# Reshaping a nanobody against a Dactylosporangium response regulator

The target is a response regulator transcription factor from Dactylosporangium.

Target sequence, possibly a single domain: MNILTLPQRSASDLDHVTVLLVADGGRLMDLTRYLPQDWTVLRRTTPEPLVRDPDIVVLDDPGPRAVTAACLRHPASAIVVVLSPYSDHQEVVDVLEAGADACVRSNTTAVVAAHVEACRRRQAA

Starting nanobody, numbered sequentially along the chain: EVQLVESGGRLVRTGGSLRLSCAASGRNVSGFIMGWFRQAPGKEREVVAAINSRGTGTWHADFVKGRFTISRDNAKNTVYLQMNSLKPEDTAVYYCAALDPEASRRHGPLYWGQGTQVTVSS

Structure prediction before any mutation:
């Protein structure tokens, strides 16, 4: 009997996850170390188009206006903004209103990576 | 379903001004991120200007900084691009684009208009 209930789909690692890190500085340079080994992290100083769109774009301390442009450049990507832990709440509001899918106030790369993985799970859901 | 129709593209002289309009229909786009792209012959499509859903923040590419201004009128479901001090390098097809930020989690595409030709003569 084919009951219309399907087995719960297990997460498959067949999808190759690409993260585009847009940063001028090096505070997140070791992001790859904290992400799954089969993920690819590409680092750029500008959010330029890629041959294959990234799954996630991580913007290191962008202005909120640049966030809106990144959304249009990468419409299929989740946009994660990383701000200083000392950023005020208005900066968080501004980048979220500009189109960011998540905002992380942290200098700790492991924390940023945890949020990126959480963002991927929501994106895949 | 969102449909976008650009208008206002034409031939203008260097130093001239032009206003492009993008009328949206099918759905209200007041919650959408909106932008203008352009594509010159033989070049990749590039973002020219962007405006957030609330209209409180705009972004303009460096190559148009100070010359172009994006704006929106949510009552008319329309987005504009005011183009001043036009140069021959601005010659391109200009496209309006819309992004529903709620749909971005599903890898949704941009909605695109069909484009309007802007030609700037010497």

All structures here are computed, and each swap's effect is inferred from those predictions rather than measured.

1. Does p.Ile33Thr + p.Leu99Ala raise, lower or preserve binding? It lowers predicted binding sharply. In the starting nanobody, our first reference, Ile33 of CDR1 rests against target Cys71 and Leu72, while Leu99 of CDR3 also meets Cys71. The candidate has no reliable placement on the target. Both swaps remove hydrophobic bulk, which plausibly leaves this helical patch poorly covered.

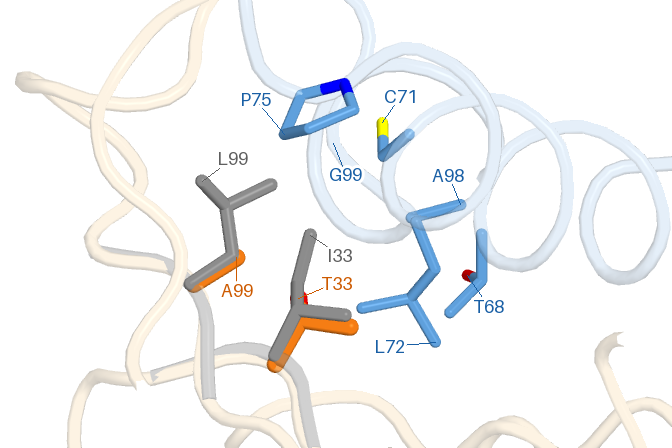
The p.Ile33Thr + p.Leu99Ala swaps on the reference pose, with old side chains gray, new ones orange and target residues, including Cys71 and Leu72, blue. Dashes in these pictures mark polar contacts in a single prediction; the description keeps to bonds found in a majority of the models.

2. Can I order p.Trp59Met + p.Leu99Val without worrying about losing binding? No, predicted binding drops steeply. The reference lays Trp59 of CDR2 against target Arg65 and Ala69. Methionine lacks that broad ring, and valine may be too short to reach target Cys71 as Leu99 does. With no dependable pose, neither swap can be singled out.

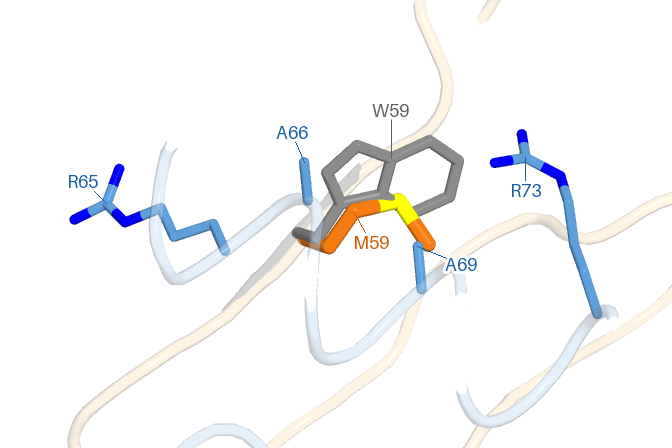
The p.Trp59Met swap on the reference pose, beside target Arg65 and Ala69.

3. Does p.Thr58Asp + p.Trp59Asp improve binding? No, the prediction is roughly neutral, and the reference stays. Binder Asp58 keeps threonine's backbone hydrogen bond to target Arg65 and adds a salt bridge to it. Binder Asp59 only grazes that arginine, giving up tryptophan's packing. The new charge pair may offset the lost ring.

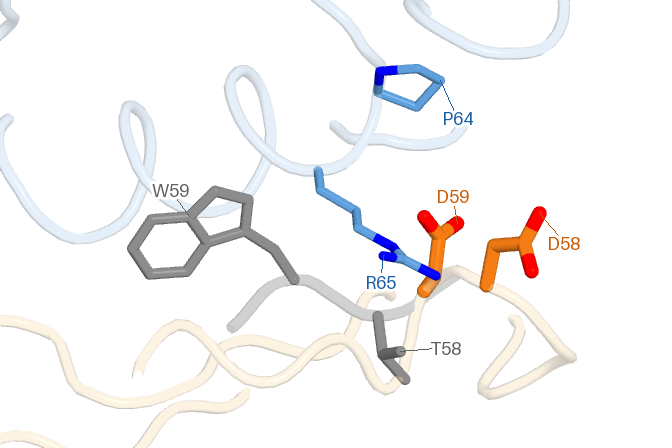
The p.Thr58Asp + p.Trp59Asp swaps near target Pro64 and Arg65, with the old binder laid onto the new pose.

4. Would p.Leu99Trp + p.Gly108Tyr make a stronger or a weaker candidate? Much weaker, the prediction suggests, with no convincing binding mode. In the reference, Leu99 touches target Cys71 and Gly108 has no consistent partner. Tryptophan could crowd the cysteine, or tyrosine could restrict a CDR3 shape that glycine allows.

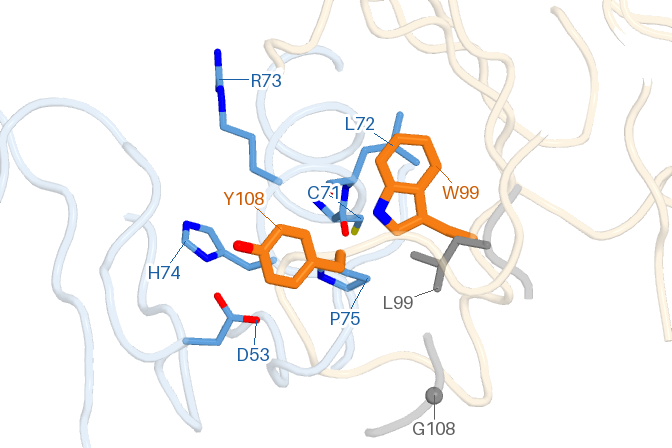
The p.Leu99Trp + p.Gly108Tyr swaps on the reference pose, near target Cys71, Leu72 and Pro75.

5. Is binding raised, lowered or preserved by p.Ile33Ser + p.Leu99Ile? Predicted binding is greatly lowered, and the pose becomes uncertain. Small, polar serine probably cannot replace binder Ile33 against target Cys71 and Leu72. Isoleucine keeps binder position 99 hydrophobic but branches closer to the backbone, so it may also fit poorly.

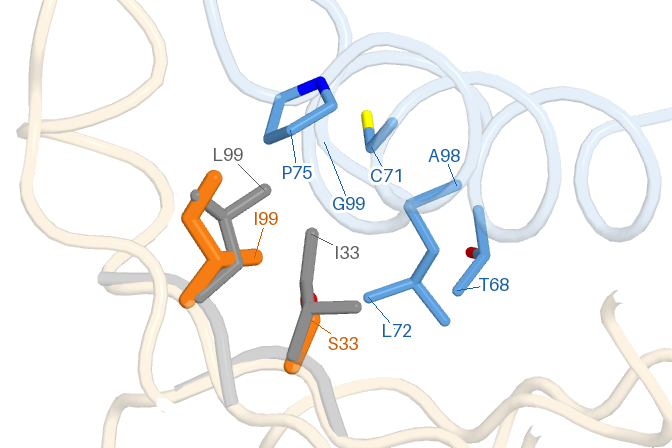
The p.Ile33Ser + p.Leu99Ile swaps on the reference pose, facing target Cys71 and Leu72.

6. Can I order p.Thr58Lys + p.His107Glu without risking binding? No, binding is expected to fall a long way. Binder Thr58 hydrogen-bonds through its backbone to target Arg65, and binder His107 just brushes target Gln123. Either new charge could be unwelcome, but the candidate has no trustworthy pose, and these contacts do not explain so large a loss.

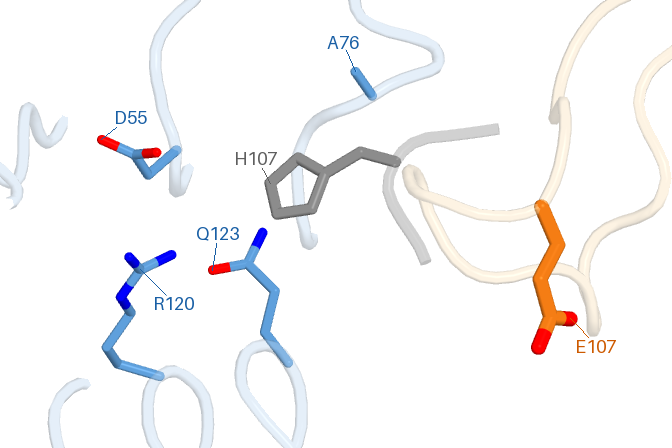
The p.His107Glu swap on the reference pose, near target Asp55, Arg120 and Gln123.

7. Does p.Ile33Gln + p.Thr56Asn improve binding? No, it makes predicted binding far worse, leaving the placement unresolved. Binder Thr56 has no lasting target contact, so suspicion falls on position 33, where a polar amide replaces the hydrocarbon lying against target Cys71 and Leu72. An effect of Asn56 on CDR2 remains possible.

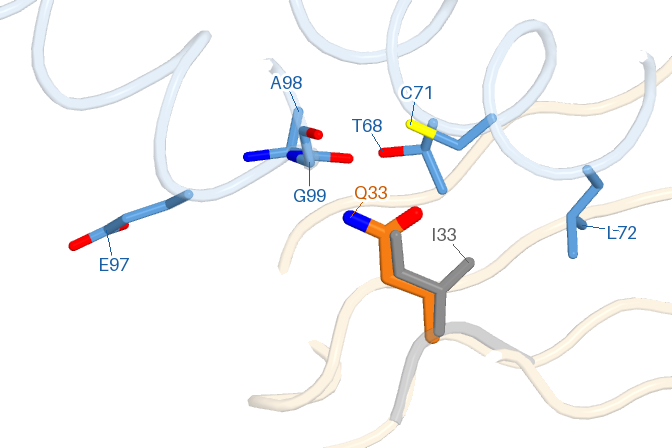
The p.Ile33Gln swap on the reference pose, beside target Thr68, Cys71 and Leu72.

8. Would p.Ser104Lys + p.Leu110Val be a stronger or a weaker candidate? Weaker, as modelled. Binder Ser104 has no steady partner, whereas Lys104 hydrogen-bonds to the backbone of target Ser77 and forms a salt bridge with target Asp101. Binder Val110 meets target Pro75, as leucine does. The pose shifts, however, so the new polar contacts may come at the expense of overall fit.

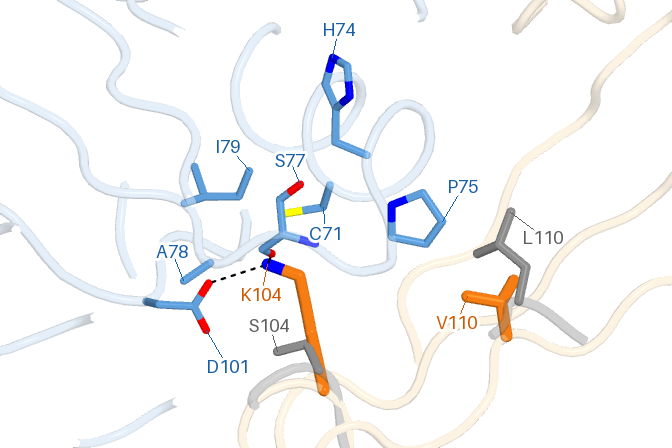
The p.Ser104Lys + p.Leu110Val swaps with target Pro75, Ser77 and Asp101.

9. Does p.Leu99Arg + p.Ser104Glu raise, lower or preserve binding? It lowers computed binding severely, and no clear pose emerges. Arginine brings a charge to the spot where binder Leu99 nestles against target Cys71, and burying a charge is costly. Glutamate could also contribute, although binder Ser104 has no regular contact to lose.

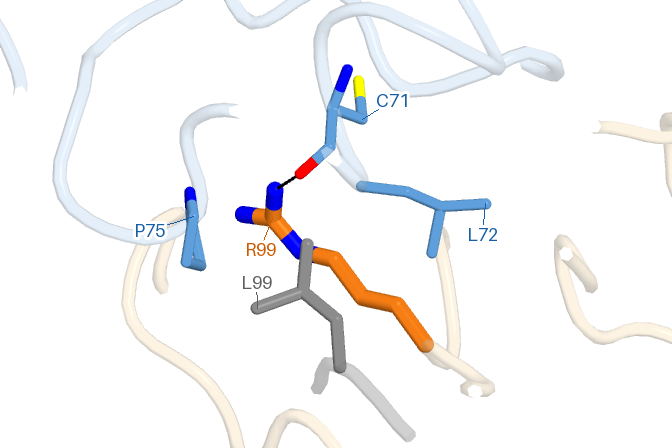
The p.Leu99Arg swap with target Cys71, Leu72 and Pro75.

10. Can I order p.Gly31Thr + p.Gly57Ala without worrying about losing binding? Yes, binding is predicted to improve, and this candidate becomes the reference. Neither binder glycine has a steady target contact, nor does Thr31, but Ala57 now sits against target Pro64. Binder Asn52 also gains a hydrogen bond to the backbone of target Glu97. Alanine's methyl may fill a small gap, and replacing glycines may steady the loops, though the two swaps' contributions cannot be separated.

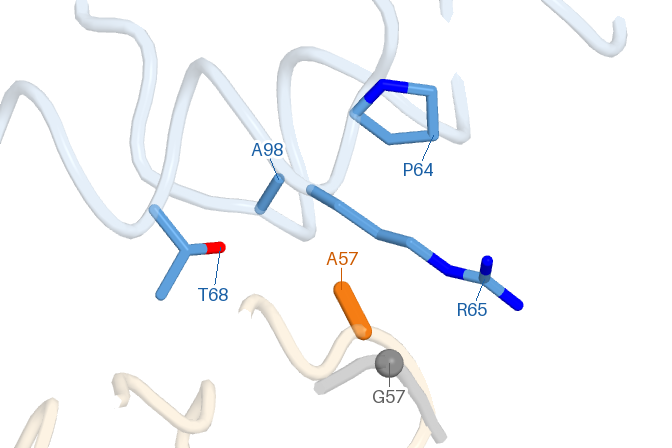
The p.Gly57Ala swap with target Pro64, Arg65 and Thr68.

11. Does p.Ile33Val + p.Thr58Arg improve binding? No, it is computed to be about level with the new reference, so neither swap is kept. Binder Val33 holds on to target Leu72 but loses isoleucine's contact with Cys71. Binder Arg58 retains the backbone hydrogen bond to target Arg65, which needs no particular side chain. A smaller hydrophobic residue seems tolerable in this pairing.

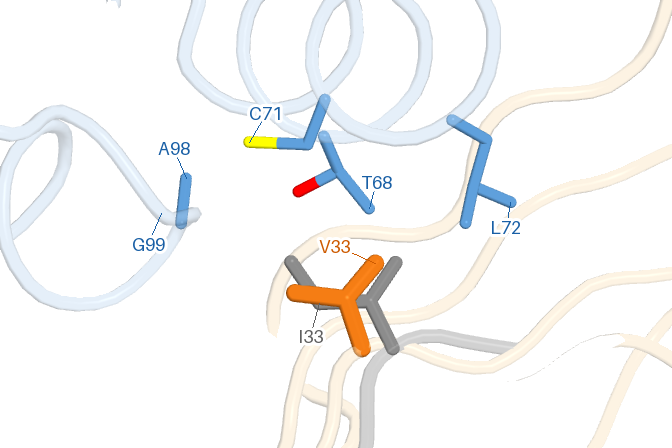
The p.Ile33Val swap with target Cys71 and Leu72.

12. Would p.Gly35Gln + p.Trp59Gln make a stronger or a weaker candidate? Far weaker, by prediction, and without a settled pose. In the reference, Gly35 skims target Leu72, while Trp59 spans target Arg65, Ala69 and Arg73. Glutamine may be too bulky for the first site and replace too little of the ring's packing at the second.

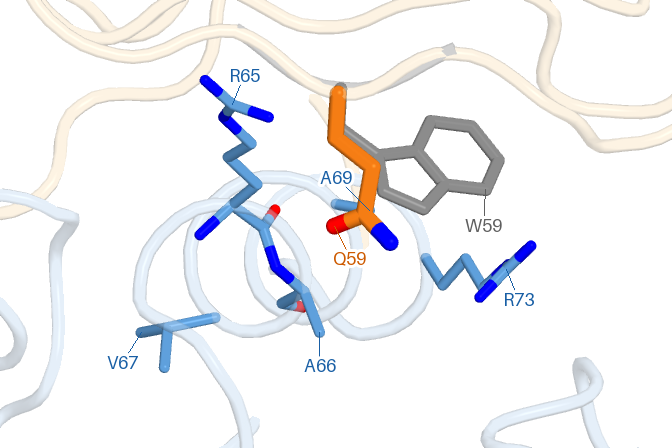
The p.Trp59Gln swap on the reference pose, along target Arg65, Ala69 and Arg73.

13. Is binding raised, lowered or preserved by p.Thr58Arg + p.Gly108Ala? Predicted binding is raised, and both swaps join the reference. Binder Arg58 loses threonine's backbone hydrogen bond and only grazes target Arg65. Binder Ala108 gives up glycine's faint contacts with target Pro75 and Ala76, but its neighbor Pro109 now presses against Pro75. The benefit may therefore be indirect, through a better-seated CDR3, though neither swap is tested alone.

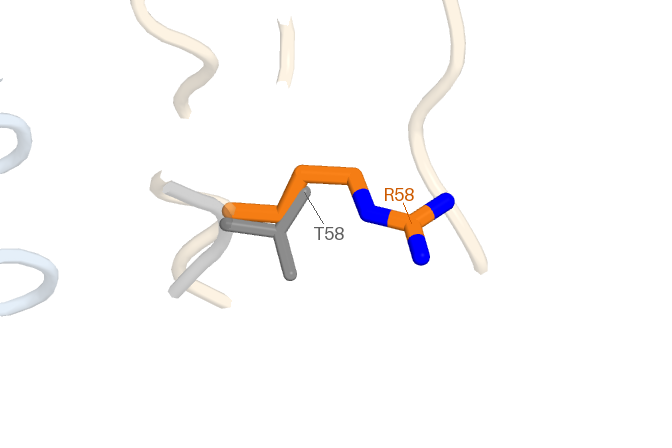
The p.Thr58Arg swap, with no target residue close enough to draw.

14. Can I order p.Ile33Trp + p.Met34Leu without risking binding? No, predicted binding plunges, and the nanobody cannot be placed reliably. Binder Ile33 fits against target Cys71 and Leu72, where tryptophan is probably too large. Binder Met34 scarcely reaches Leu72, but replacing it could disturb how CDR1 is supported.

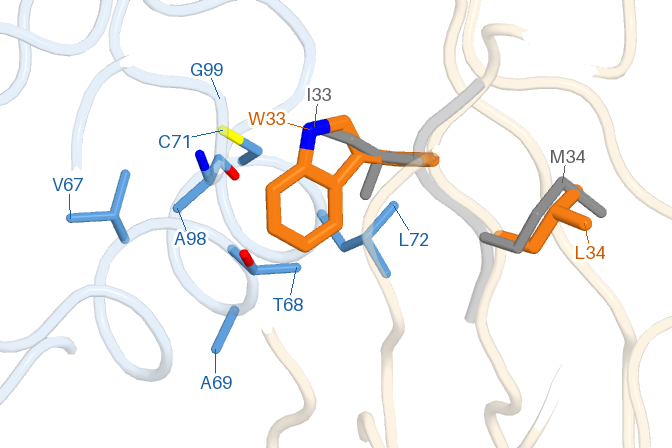
The p.Ile33Trp + p.Met34Leu swaps on the reference pose, facing target Thr68, Cys71 and Leu72.

15. Does p.Ser53Gly + p.His107Gln improve binding? No, the modelled effect is roughly neutral, and the reference stands. Neither binder position engages the target consistently, before or after. Binder Arg106 gains a salt bridge with target Asp55 and leans on target Gln123, yet the contacts do not reveal why this brings no net benefit.

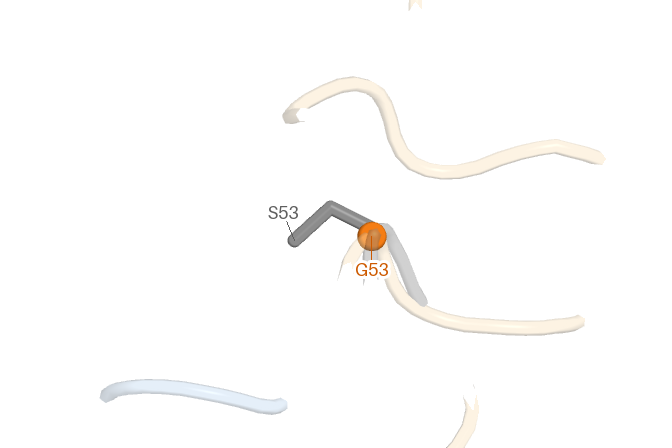
The p.Ser53Gly swap, with no target residue near enough to show.

16. Would p.Ile33Val + p.Glu102Arg be a stronger or a weaker candidate? Weaker, according to the prediction, so it is set aside. Binder Val33 again keeps target Leu72 and loses Cys71, while binder Arg106 picks up contact with target Gln123. Binder position 102 has no steady target contact with either charge. Since valine is tolerated in candidate 11, the charge reversal or the changed background may matter here.

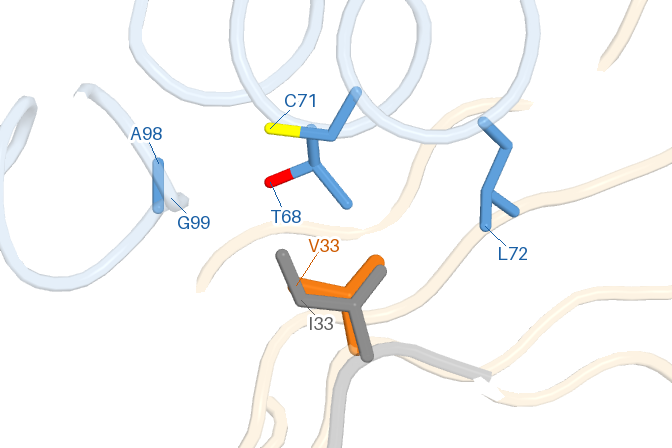
The p.Ile33Val swap with target Thr68, Cys71 and Leu72.

The best design is candidate 13, which carries p.Gly31Thr + p.Gly57Ala + p.Thr58Arg + p.Gly108Ala. Its predicted binding is far better than the starting nanobody's, and its interface is modelled with confidence.

Final sequence: EVQLVESGGRLVRTGGSLRLSCAASGRNVSTFIMGWFRQAPGKEREVVAAINSRGTARWHADFVKGRFTISRDNAKNTVYLQMNSLKPEDTAVYYCAALDPEASRRHAPLYWGQGTQVTVSS

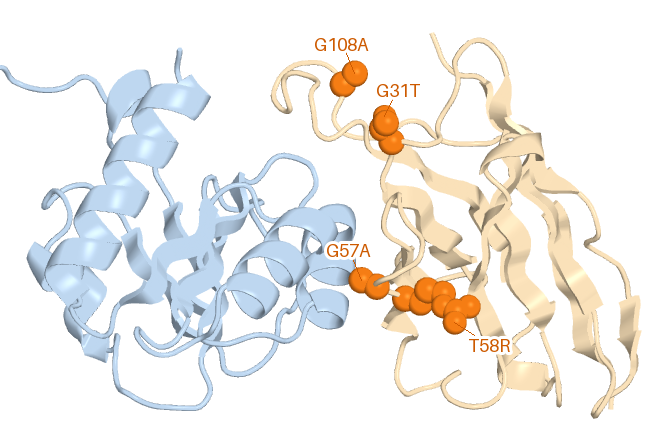
The whole final complex, with the target pale blue, the binder pale orange and side chains that differ from the start as orange spheres.

So what does this target want? The predictions favor medium-sized hydrophobic side chains over its Cys71 and Leu72. Binder Ile33 covers both, Leu99 meets the cysteine, and Phe37 and Ala50 meet the leucine. Every candidate that replaces Leu99 fares far worse, as does every one with a polar residue or tryptophan at position 33, although all carry a second swap. Valine at 33 is at best tolerated.

Around that core, the favored CDR2 sets a small Ala57 against target Pro64 and a broad Trp59 against target Arg65 and Ala69. Losing that ring is tolerated only in the candidate that gains a salt bridge to Arg65. Binder Asn52 and Arg54 provide a hydrogen bond and a salt bridge to target Glu97, while position 58 can accept either charge in some pairings. In CDR3, Pro109 and Leu110 cover target Pro75, and binder Arg105 pairs with target Asp101 and hydrogen-bonds to the target backbone at Pro75 and Ser77.

Overall, the predictions favor keeping the hydrophobic core intact and trying small side chains in place of peripheral loop glycines. They argue against polarity, charge or extra bulk over target Cys71 and Leu72, and against assuming that another salt bridge makes a better design.